# Editing a nanobody against a DUF2470 domain-containing protein

The target is a DUF2470 domain-containing protein from Alteromonadaceae.

Target sequence: MNHSELEKVTWEKQAIDVFIQWYNSNHTDALQFLAHNLPTKPDVSCLLEHKLVDIEIAHLYGSTYEAKQILGKELNANTREELTFLEQKQDVDSRLVEALNRILMNKSTKFYDSECTWLVIRNAHPAWNSRFISRFTNLLVIPKDHPFEKIWIIGDIDAQSGVLQLFPNQQNGCQQ

Starting nanobody, numbered sequentially along the chain: EVQLVESGGGLVQAGGSLRLSCVASGITLGNTTNAWYRQPPGNERDWVATIHYGNENYADSVKGRFTVSRDNAKNTLYLQMNSLEPEDTATYYCWDLANSIWGQGTLVTVSS

Predicted starting complex, target first:
């Protein structure tokens, strides 16, 4: 495993740990981490009670520029300030929505060797959270024949603002 | 110079149909995210439909009646509106996400 792959697995483990902690605090059925998978399967396997659920993980960074800032540095105060300053500029909805729609398209068109797959998207952009993201769900488009039983968005790096269930849609997005 | 120009609005009886067009110039729509919004008289702008590649999302109030589509050869976004109701009366706007640009709008009036 090269350096880039080790970083990816580390981010995936952090994401699944945050998701499991949130899930178990908010649901009566229990989710447990089982294993990291090889690249031909979803990223991780979990047990939901007694059922195998495989979970594909993606991170939301925003634009290419924002992704480079987040991935290239620890999220220190200066990096957070730069990202917050960009938030004050125009086209914030374009950056967020474009990144999410790209993730949804790219993940939904892959084949997963799995009987039950969830997609978990974790927001890594420090200026965004669940409340902000929820304002734009109308502009998100999930391919009709996507392979996921559920699609979730972790609103921030540690799920402090919670997790949105994008599919199945239990509360269709607010109109803007 | 970048423009979105809607057309196809007008007066139609309830139960009727209209097709709106939105021609883009100065930009290429491609497979990017585009949307239709509408503004009823005296109200705020409401989301109607979104398209990304060939995939679509609709407001509950129009699901099954409206269809968004795009013809990349003509650089044109469409909204096919069927089974129109008086509540569909509004100025309809197309919107391009990548450039954050609105069209000028086209008025649709649905009479009972």
């Amino acid at each position: 495993m090269n350096h880039s792959e080790l970083e990816k697995v580390t981010w995936e483990k952090q994401a699944i740990d945050v998701f499991i902690q949130w899930y178990n605090s908010n649901h009566t059925d229990a989710l447990q981490f089982l294993a990291h998978n090889l690249p031909t399967k979803p990223d991780v396997s979990c047990l939901l009670e007694h059922k195998l659920v495989d979970i594909e993980i993606a991170h939301l960074y925003g634009s290419t520029y924002e992704a480079k800032q987040i991935l290239g540095k620890e999220l220190n105060a200066n990096t957070r300030e730069e990202l917050t300053f960009l938030e004050q500029k125009q086209d914030v909805d374009s950056r967020l929505v474009e990144a999410l729609n790209r993730i949804l398209m790219n993940k939904s068109t892959k084949f997963y060797d799995s009987e039950c797959t969830w997609l978990v998207i974790r927001n890594a952009h420090p200026a965004w959270n669940s409340r902000f993201i929820s304002r734009f769900t109308n502009l998100l488009v999930i391919p009709k024949d996507h392979p996921f039983e559920k699609i979730w968005i972790i609103g921030d790096i540690d799920a402090q603002s919670g997790v949105l269930q994008l599919f199945p849609n239990q509360q269709n997005g607010c109109q803007q | 110079e970048v423009q979105l120009v809607e057309s196809g609005g007008g007066l139609v009886q309830a139960g009727g149909s209209l097709r709106l067009s939105c021609v883009a110039s100065g930009i290429t729509l491609g497979n990017t995210t585009n949307a239709w919004y509408r503004q009823p008289p005296g109200n705020e702008r409401d989301w109607v439909a979104t398209i990304h590649y060939g995939n679509e999302n609709y407001a509950d109030s129009v699901k099954g009646r409206f269809t968004v589509s795009r013809d990349n050869a003509k650089n044109t976004l469409y909204l096919q509106m069927n089974s129109l109701e008086p509540e569909d009366t509004a100025t309809y706007y197309c919107w391009d996400l990548a450039n954050s640009i609105w069209g000028q709008g086209t008025l649709v009036t649905v009479s009972s």

Every structure and every change in binding described here is a computed prediction, not a measurement.

## Step 1: T50I and N57D

Q: Would T50I with N57D tighten or loosen the predicted grip on the target?

A: Loosen it greatly. In the starting design, our first reference, these CDR2 residues both hydrogen-bond to the target's backbone: T50 at N138, and N57 at N138 and L140. T50 also lies against target L139 and V141. Isoleucine has no hydroxyl and aspartate has no amide donor, so either could break this attachment, though the variant has no reliable placement to check. Both edits are dropped.

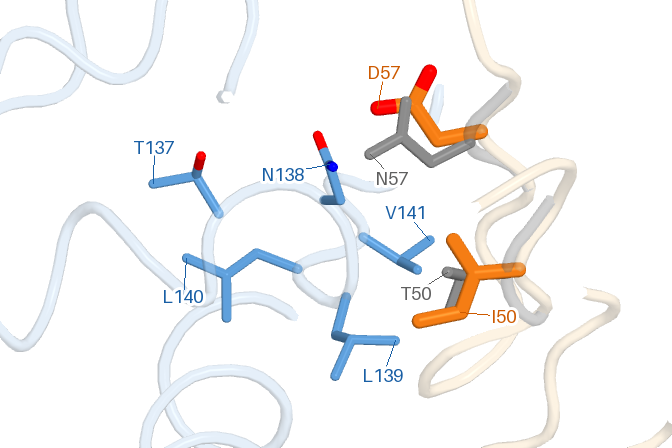
T50I and N57D laid onto the reference pose near target N138 to V141, with old side chains gray, new ones orange and target residues blue. Here and below, any dashes link polar atoms that lie close in one sampled model; the discussion ignores those that don't recur across predictions.

## Step 2: L97F

Q: If L97F were made, would predicted binding suffer?

A: Yes, it would suffer. The binder's L97, in CDR3, rests on the target's helical S94 and V97. Phenylalanine keeps those contacts, reaches target L139 and hydrogen-bonds to S94 through its own backbone. Binder T33 gains bonds to target E98, and framework W47 meets L139. However, binder T50 loses its bond to N138, and both T50 and binder W95 lose L139. That rearrangement may cost more than the ring adds. Leucine stays.

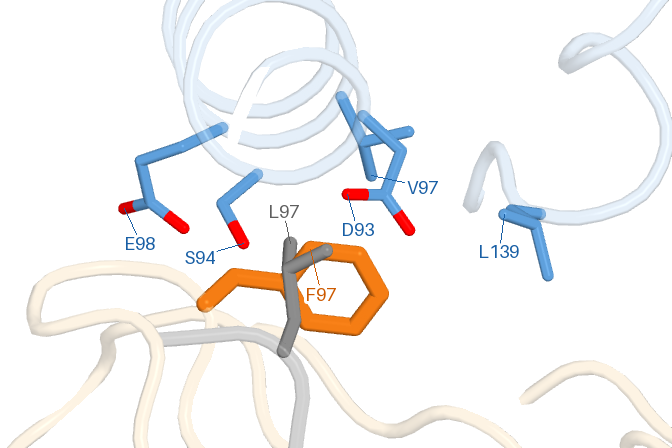
L97F beside target S94, V97, E98 and L139.

## Step 3: N55E and E56I

Q: Is binding predicted to be lost with N55E and E56I?

A: Yes, it declines sharply. In CDR2, N55 leans on the target's loop residue P143, while E56 only grazes target V141. The pair shifts a negative charge to the position beside that proline, which offers it no partner. This may be unfavorable, but the model cannot place the variant with confidence, and neither edit can be singled out. The reference stands.

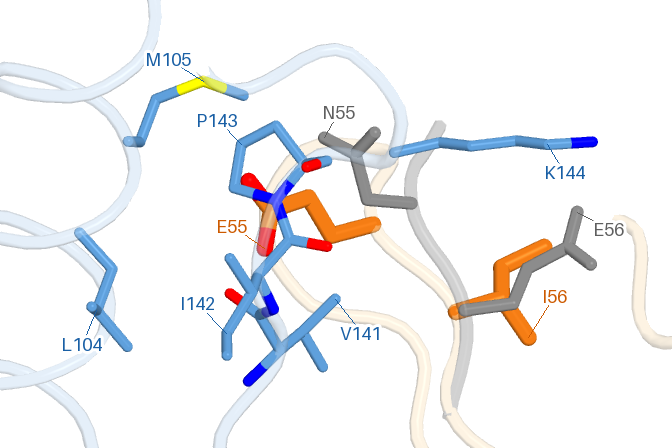
N55E and E56I laid onto the reference pose near target V141, P143 and K144.

## Step 4: N57Y and L97V

Q: If the binder carried N57Y and L97V, would its predicted binding get stronger?

A: No, it would become much weaker. Tyrosine replaces the compact amide that bonds to the target backbone at N138 and L140, and valine shortens the side chain resting on target S94 and V97. Disturbing both CDR2 and CDR3 could explain why no dependable complex emerges, though their shares are unknown. Neither edit is kept.

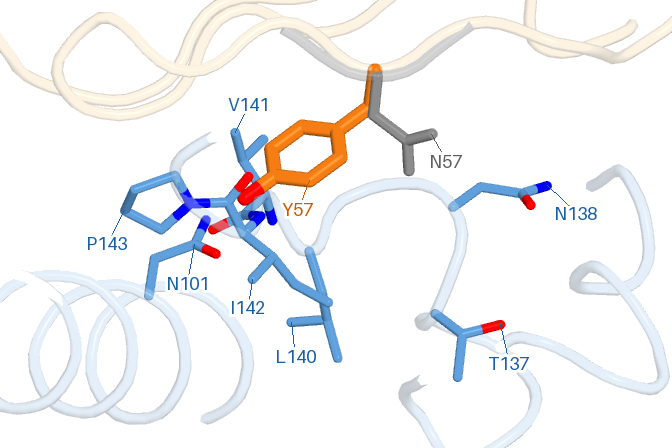
N57Y laid onto the reference pose near target N138, L140 and V141.

## Step 5: H52L

Q: Would H52L tighten or loosen the modelled grip?

A: Loosen it. H52, in CDR2, sits against target N101 and V141. Leucine touches the same residues, and binder N55 picks up V141, so the contacts alone do not explain the decline. Perhaps a flat ring fits this surface better than a branched chain. Histidine remains.

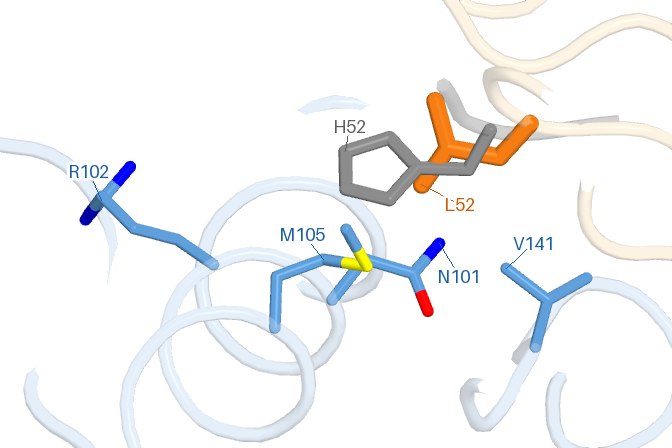
H52L among target N101, R102, M105 and V141.

## Step 6: H52F and L97Y

Q: If H52F and L97Y were made, would predicted binding suffer?

A: No, it would actually improve. F52 keeps histidine's contacts with target N101 and V141 and extends to R102 and M105 on the helix. Binder Y97 keeps target S94 and trades V97 for L139. Binder T33 now touches target V97 and hydrogen-bonds to E98. Unlike in step 2, T50 and W95 keep their contacts. Broader coverage with those anchors intact plausibly helps, although the credit belongs to the pair. This becomes the reference.

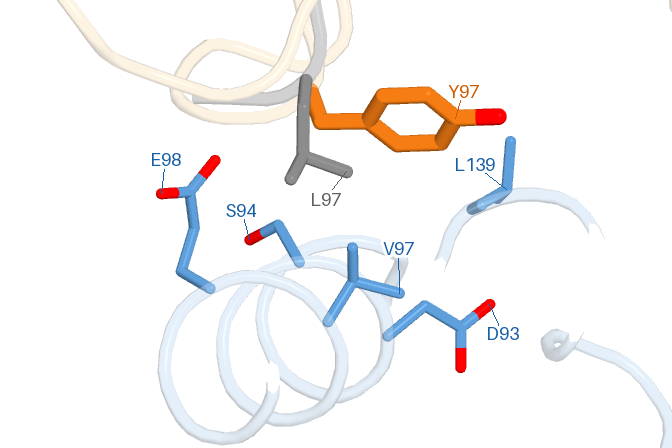
L97Y beside target S94, V97, E98 and L139.

## Step 7: T33N

Q: Is binding predicted to be lost with T33N?

A: Yes, it falls steeply. T33, in CDR1, lies against target V97, bonds to E98 and N101 through its side chain, and also bonds to E98 through its backbone. Asparagine is polar too, but reaches farther and lacks threonine's methyl group. The variant finds no convincing position on the target, suggesting that this spot needs a particular shape as well as polarity. Threonine is retained.

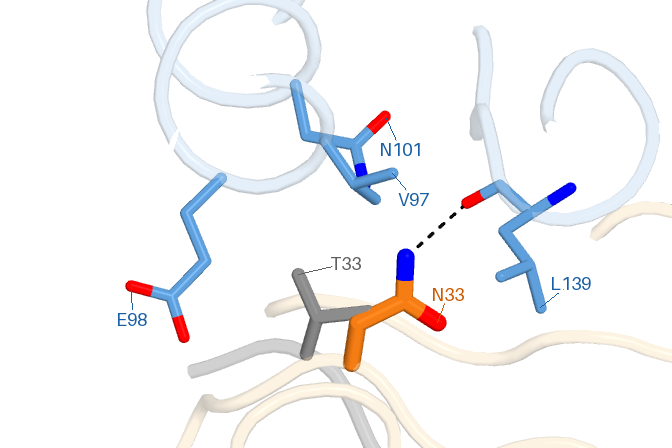
T33N with target V97, E98, N101 and L139.

## Step 8: A35L

Q: If the binder carried A35L, would its predicted binding get stronger?

A: No, it would weaken greatly. A35, in CDR1, just brushes target L139. A larger hydrophobic side chain might seem a natural partner, yet the model yields no trustworthy complex. There may be too little room beside L139, which binder T50 and W95 already touch. Alanine stays.

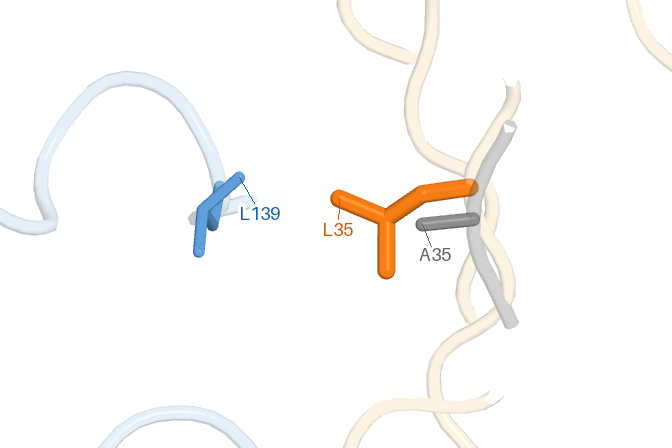
A35L next to target L139.

## Step 9: Y97K and S100R

Q: Would Y97K with S100R tighten or loosen the predicted grip?

A: Loosen it considerably. In CDR3, Y97 contacts target S94 and L139, and S100 skims target D91. Positive charges could in principle pair with the target's D91 and E98, but the variant settles into no reliable arrangement. Lysine may sit poorly by the hydrophobic L139, or either charge may be repelled by target K89. Both edits are set aside.

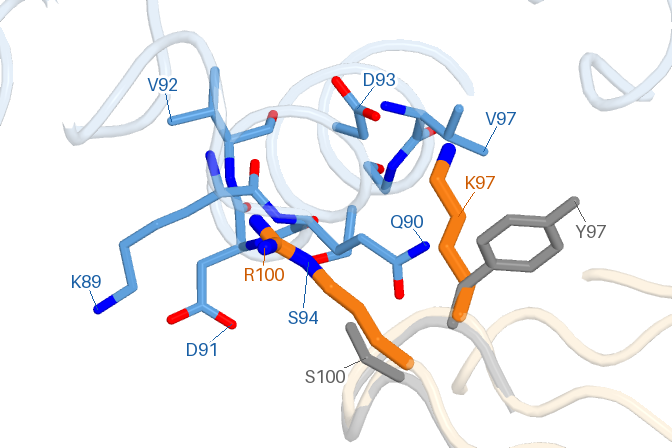
Y97K and S100R laid onto the reference pose near target K89, D91, S94 and E98.

## Step 10: F52Y and Y97W

Q: If F52Y and Y97W were made, would modelled binding suffer?

A: Yes, it would suffer. Y52 touches the same target residues as phenylalanine, and its hydroxyl gains no hydrogen bond. Binder W97 spreads across target K89, S94, V97 and E98 and bonds to the S94 backbone, but gives up L139. An unpaired hydroxyl or the lost hydrophobic contact could contribute, but neither is tested alone. The reference is unchanged.

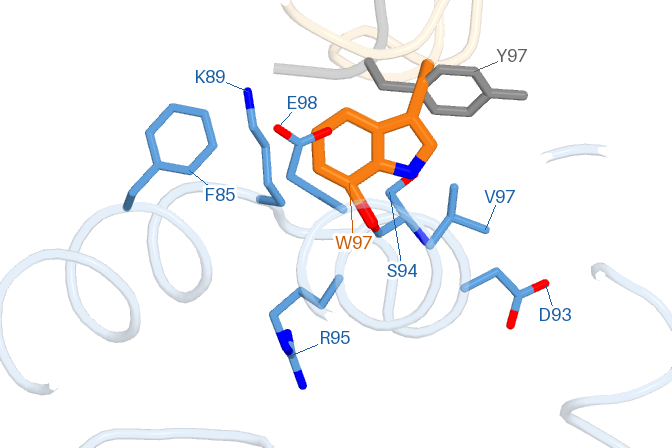
Y97W near target K89, S94, V97 and E98.

## Step 11: F52L and Y97K

Q: Is binding predicted to be lost with F52L and Y97K?

A: Yes, it declines heavily. The edits remove the ring spanning target N101, R102, M105 and V141 and the ring beside S94 and L139, and the resulting complex is too uncertain to read. Leucine at binder position 52 also fared poorly in step 5, as did the pair containing K97 in step 9, so both may contribute. Neither is carried forward.

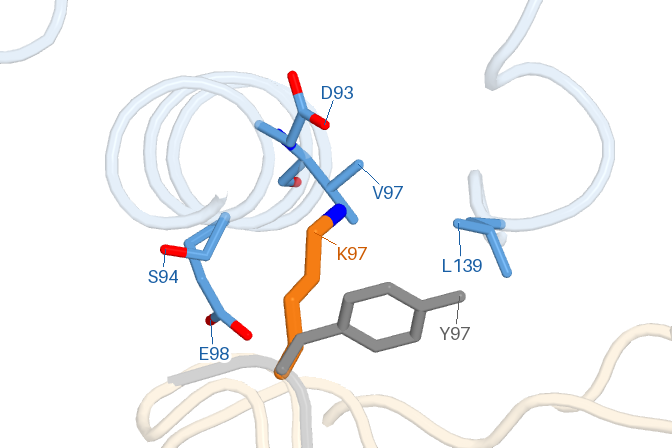
Y97K laid onto the reference pose near target S94, V97, E98 and L139.

## Step 12: F52W and S100Y

Q: If the binder carried F52W and S100Y, would its predicted binding get stronger?

A: No, it would be far weaker. W52 keeps phenylalanine's partners and adds a hydrogen bond to target E98. Y100 rests on target S94, whereas serine only skimmed D91. Binder T33 gains target L139, while binder Y53 loses M105. These contacts hardly account for so large a drop, though the extra bulk may strain the fit. Both edits are discarded.

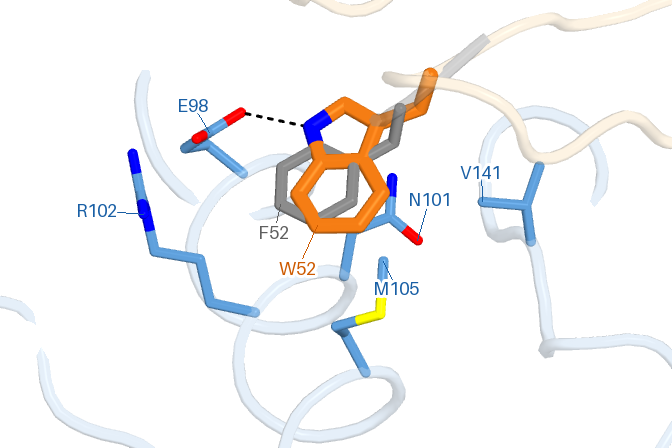
F52W among target E98, N101, R102, M105 and V141.

## Step 13: Y53F

Q: Would Y53F tighten or loosen the predicted grip?

A: Neither, likely. Either ring at this CDR2 position lies against target M105, and binder Y97 adds a contact with target E98. Methionine pairs well with aromatic faces, so the ring probably does the work here and the hydroxyl matters little. With no clear gain, the reference keeps tyrosine.

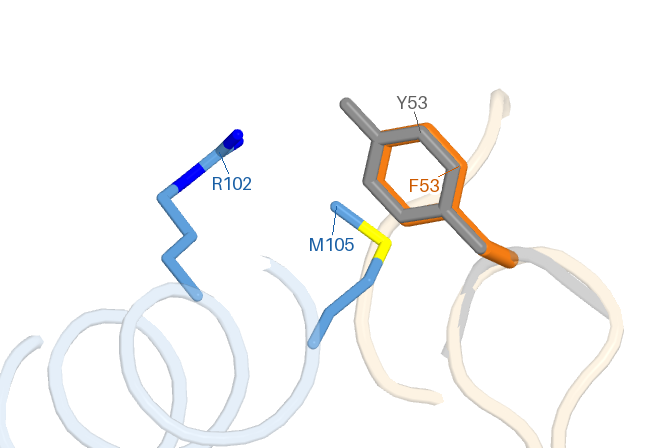
Y53F beside target R102 and M105.

## Step 14: N55A

Q: If N55A were made, would predicted binding suffer?

A: Yes, it would suffer. In the current reference, binder N55 touches target V141 and P143. Alanine still meets V141 but no longer reaches the proline. Asparagine makes no hydrogen bond to the target here, so its value may lie in covering that loop or in shaping CDR2. N55 stays.

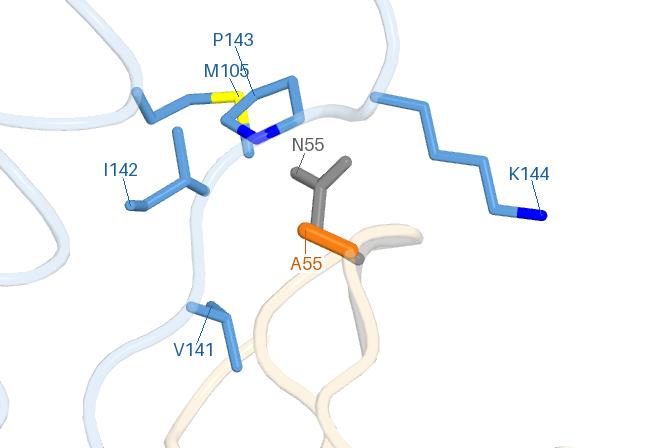
N55A near target V141 and P143.

## Step 15: S100N

Q: Is binding predicted to be lost with S100N?

A: No, it is gained. Binder S100 only grazes target D91, and asparagine makes no consistent target contact in this model. Binder Y97 does gain a contact with target E98, but the same happened in step 13 without benefit. The contacts leave the improvement unexplained, and an effect on the shape of CDR3 is only a possibility. S100N joins the reference.

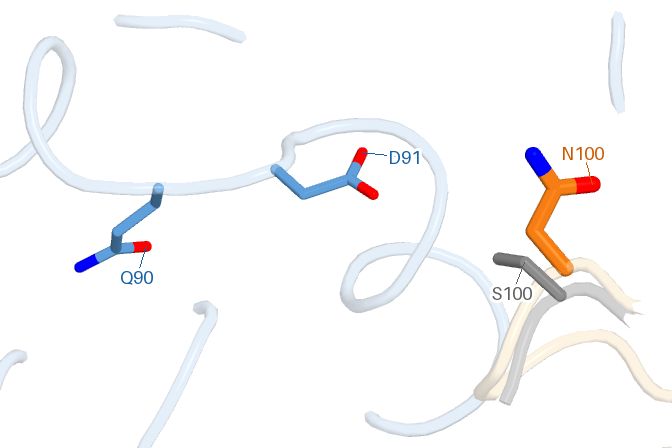
S100N near target Q90 and D91.

## Step 16: E56T and Y97N

Q: If the binder carried E56T and Y97N, would its predicted binding get stronger?

A: Yes, it would get stronger. T56, like the glutamate before it, scarcely touches target V141. In the latest reference model, binder Y97 contacts target S94, V97, E98 and L139 and bonds to the backbone of D93, R95, L96 and V97.

Asparagine gives up those bonds and L139 but still rests on S94 and V97. It bonds to the S94 backbone and to E98, and its own backbone also bonds to S94. Binder A98 gains contact with target E98. A compact amide may suit this polar stretch of helix, but removing the charge at binder position 56 could also matter. Both edits enter the reference.

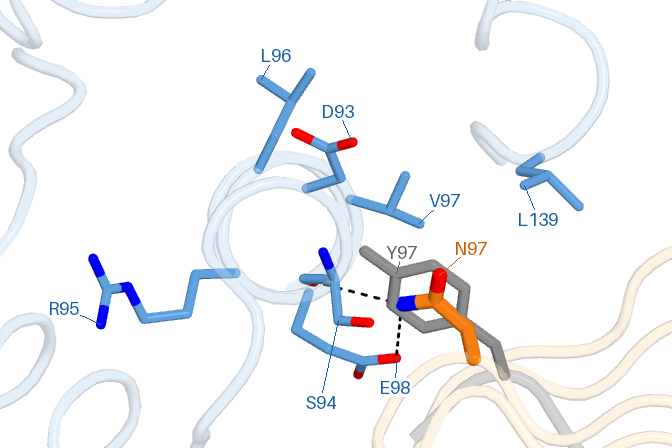
Y97N beside target S94, V97, E98 and L139.

## Step 17: F52P

Q: Would F52P tighten or loosen the modelled grip?

A: Loosen it drastically. Binder F52 bridges the target's helical N101, R102 and M105 and its loop residue V141. Proline lacks that reach, removes a backbone donor and may distort CDR2. Any of these could explain why the variant cannot be placed reliably. Phenylalanine is kept.

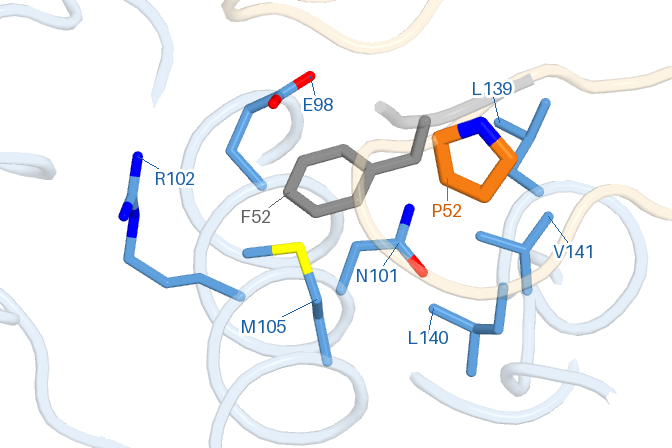
F52P laid onto the reference pose near target N101, R102, M105 and V141.

## Step 18: T32Y and A35M

Q: If T32Y and A35M were made, would predicted binding suffer?

A: Yes, severely. In CDR1, T32 lightly touches target K89 and E98, and A35 brushes L139. Enlarging both leaves no credible bound arrangement. Crowding at position 35 would agree with step 8, but the tyrosine could also disturb the bonds made by neighboring binder T33. The reference holds.

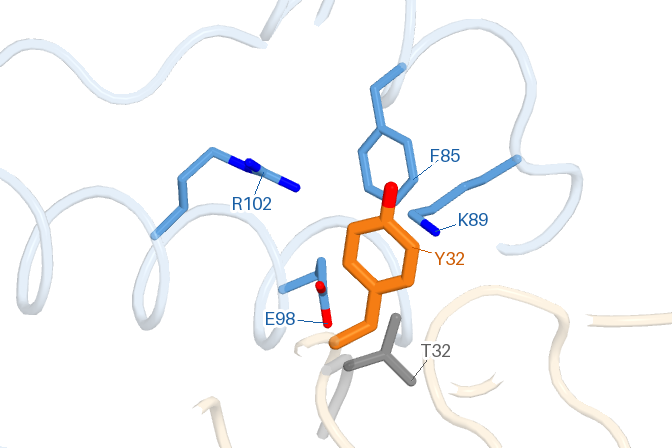
T32Y near target F85, K89, E98 and R102.

## The final design

The best design overall comes from step 16 and differs from the start by H52F, E56T, L97N and S100N. It is predicted to bind far better, with a confidently modelled interface. In this model, binder N100 hydrogen-bonds to target D91, and binder A98 touches target K89 and E98.

Final sequence: EVQLVESGGGLVQAGGSLRLSCVASGITLGNTTNAWYRQPPGNERDWVATIFYGNTNYADSVKGRFTVSRDNAKNTLYLQMNSLEPEDTATYYCWDNANNIWGQGTLVTVSS

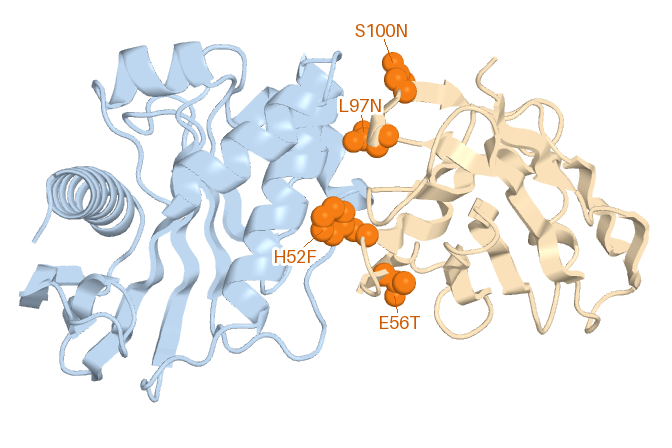
The whole final complex, with the target pale blue, the binder pale orange and the side chains that differ from the start as orange spheres.

## What this target wants from a binder

Along the target's helix from S94 to M105, the predictions favor threonine at binder position 33, bonding to E98 and N101, and phenylalanine at 52, reaching across to V141. At 53, either tyrosine or phenylalanine serves against M105. At 97, a neutral polar side chain appears to suit, with asparagine in the best design, although each gain there came alongside another edit. Asparagine is preferred to serine at 100, near target D91.

Around target N138 to P143, the predictions favor keeping binder T50 and N57 for backbone hydrogen bonds, N55 against the loop, and a small residue at 35. Binder W47 and W95 cover N138 and L139, though neither was edited.

They disfavor leucine or proline at 52, asparagine at 33, leucine at 35, alanine at 55 and phenylalanine at 97. Pairs that add positive charge to CDR3, replace N57 or enlarge the ring at 52 also fare poorly. Added contacts alone are a poor guide here, since several variants gain them and are still predicted to bind less well.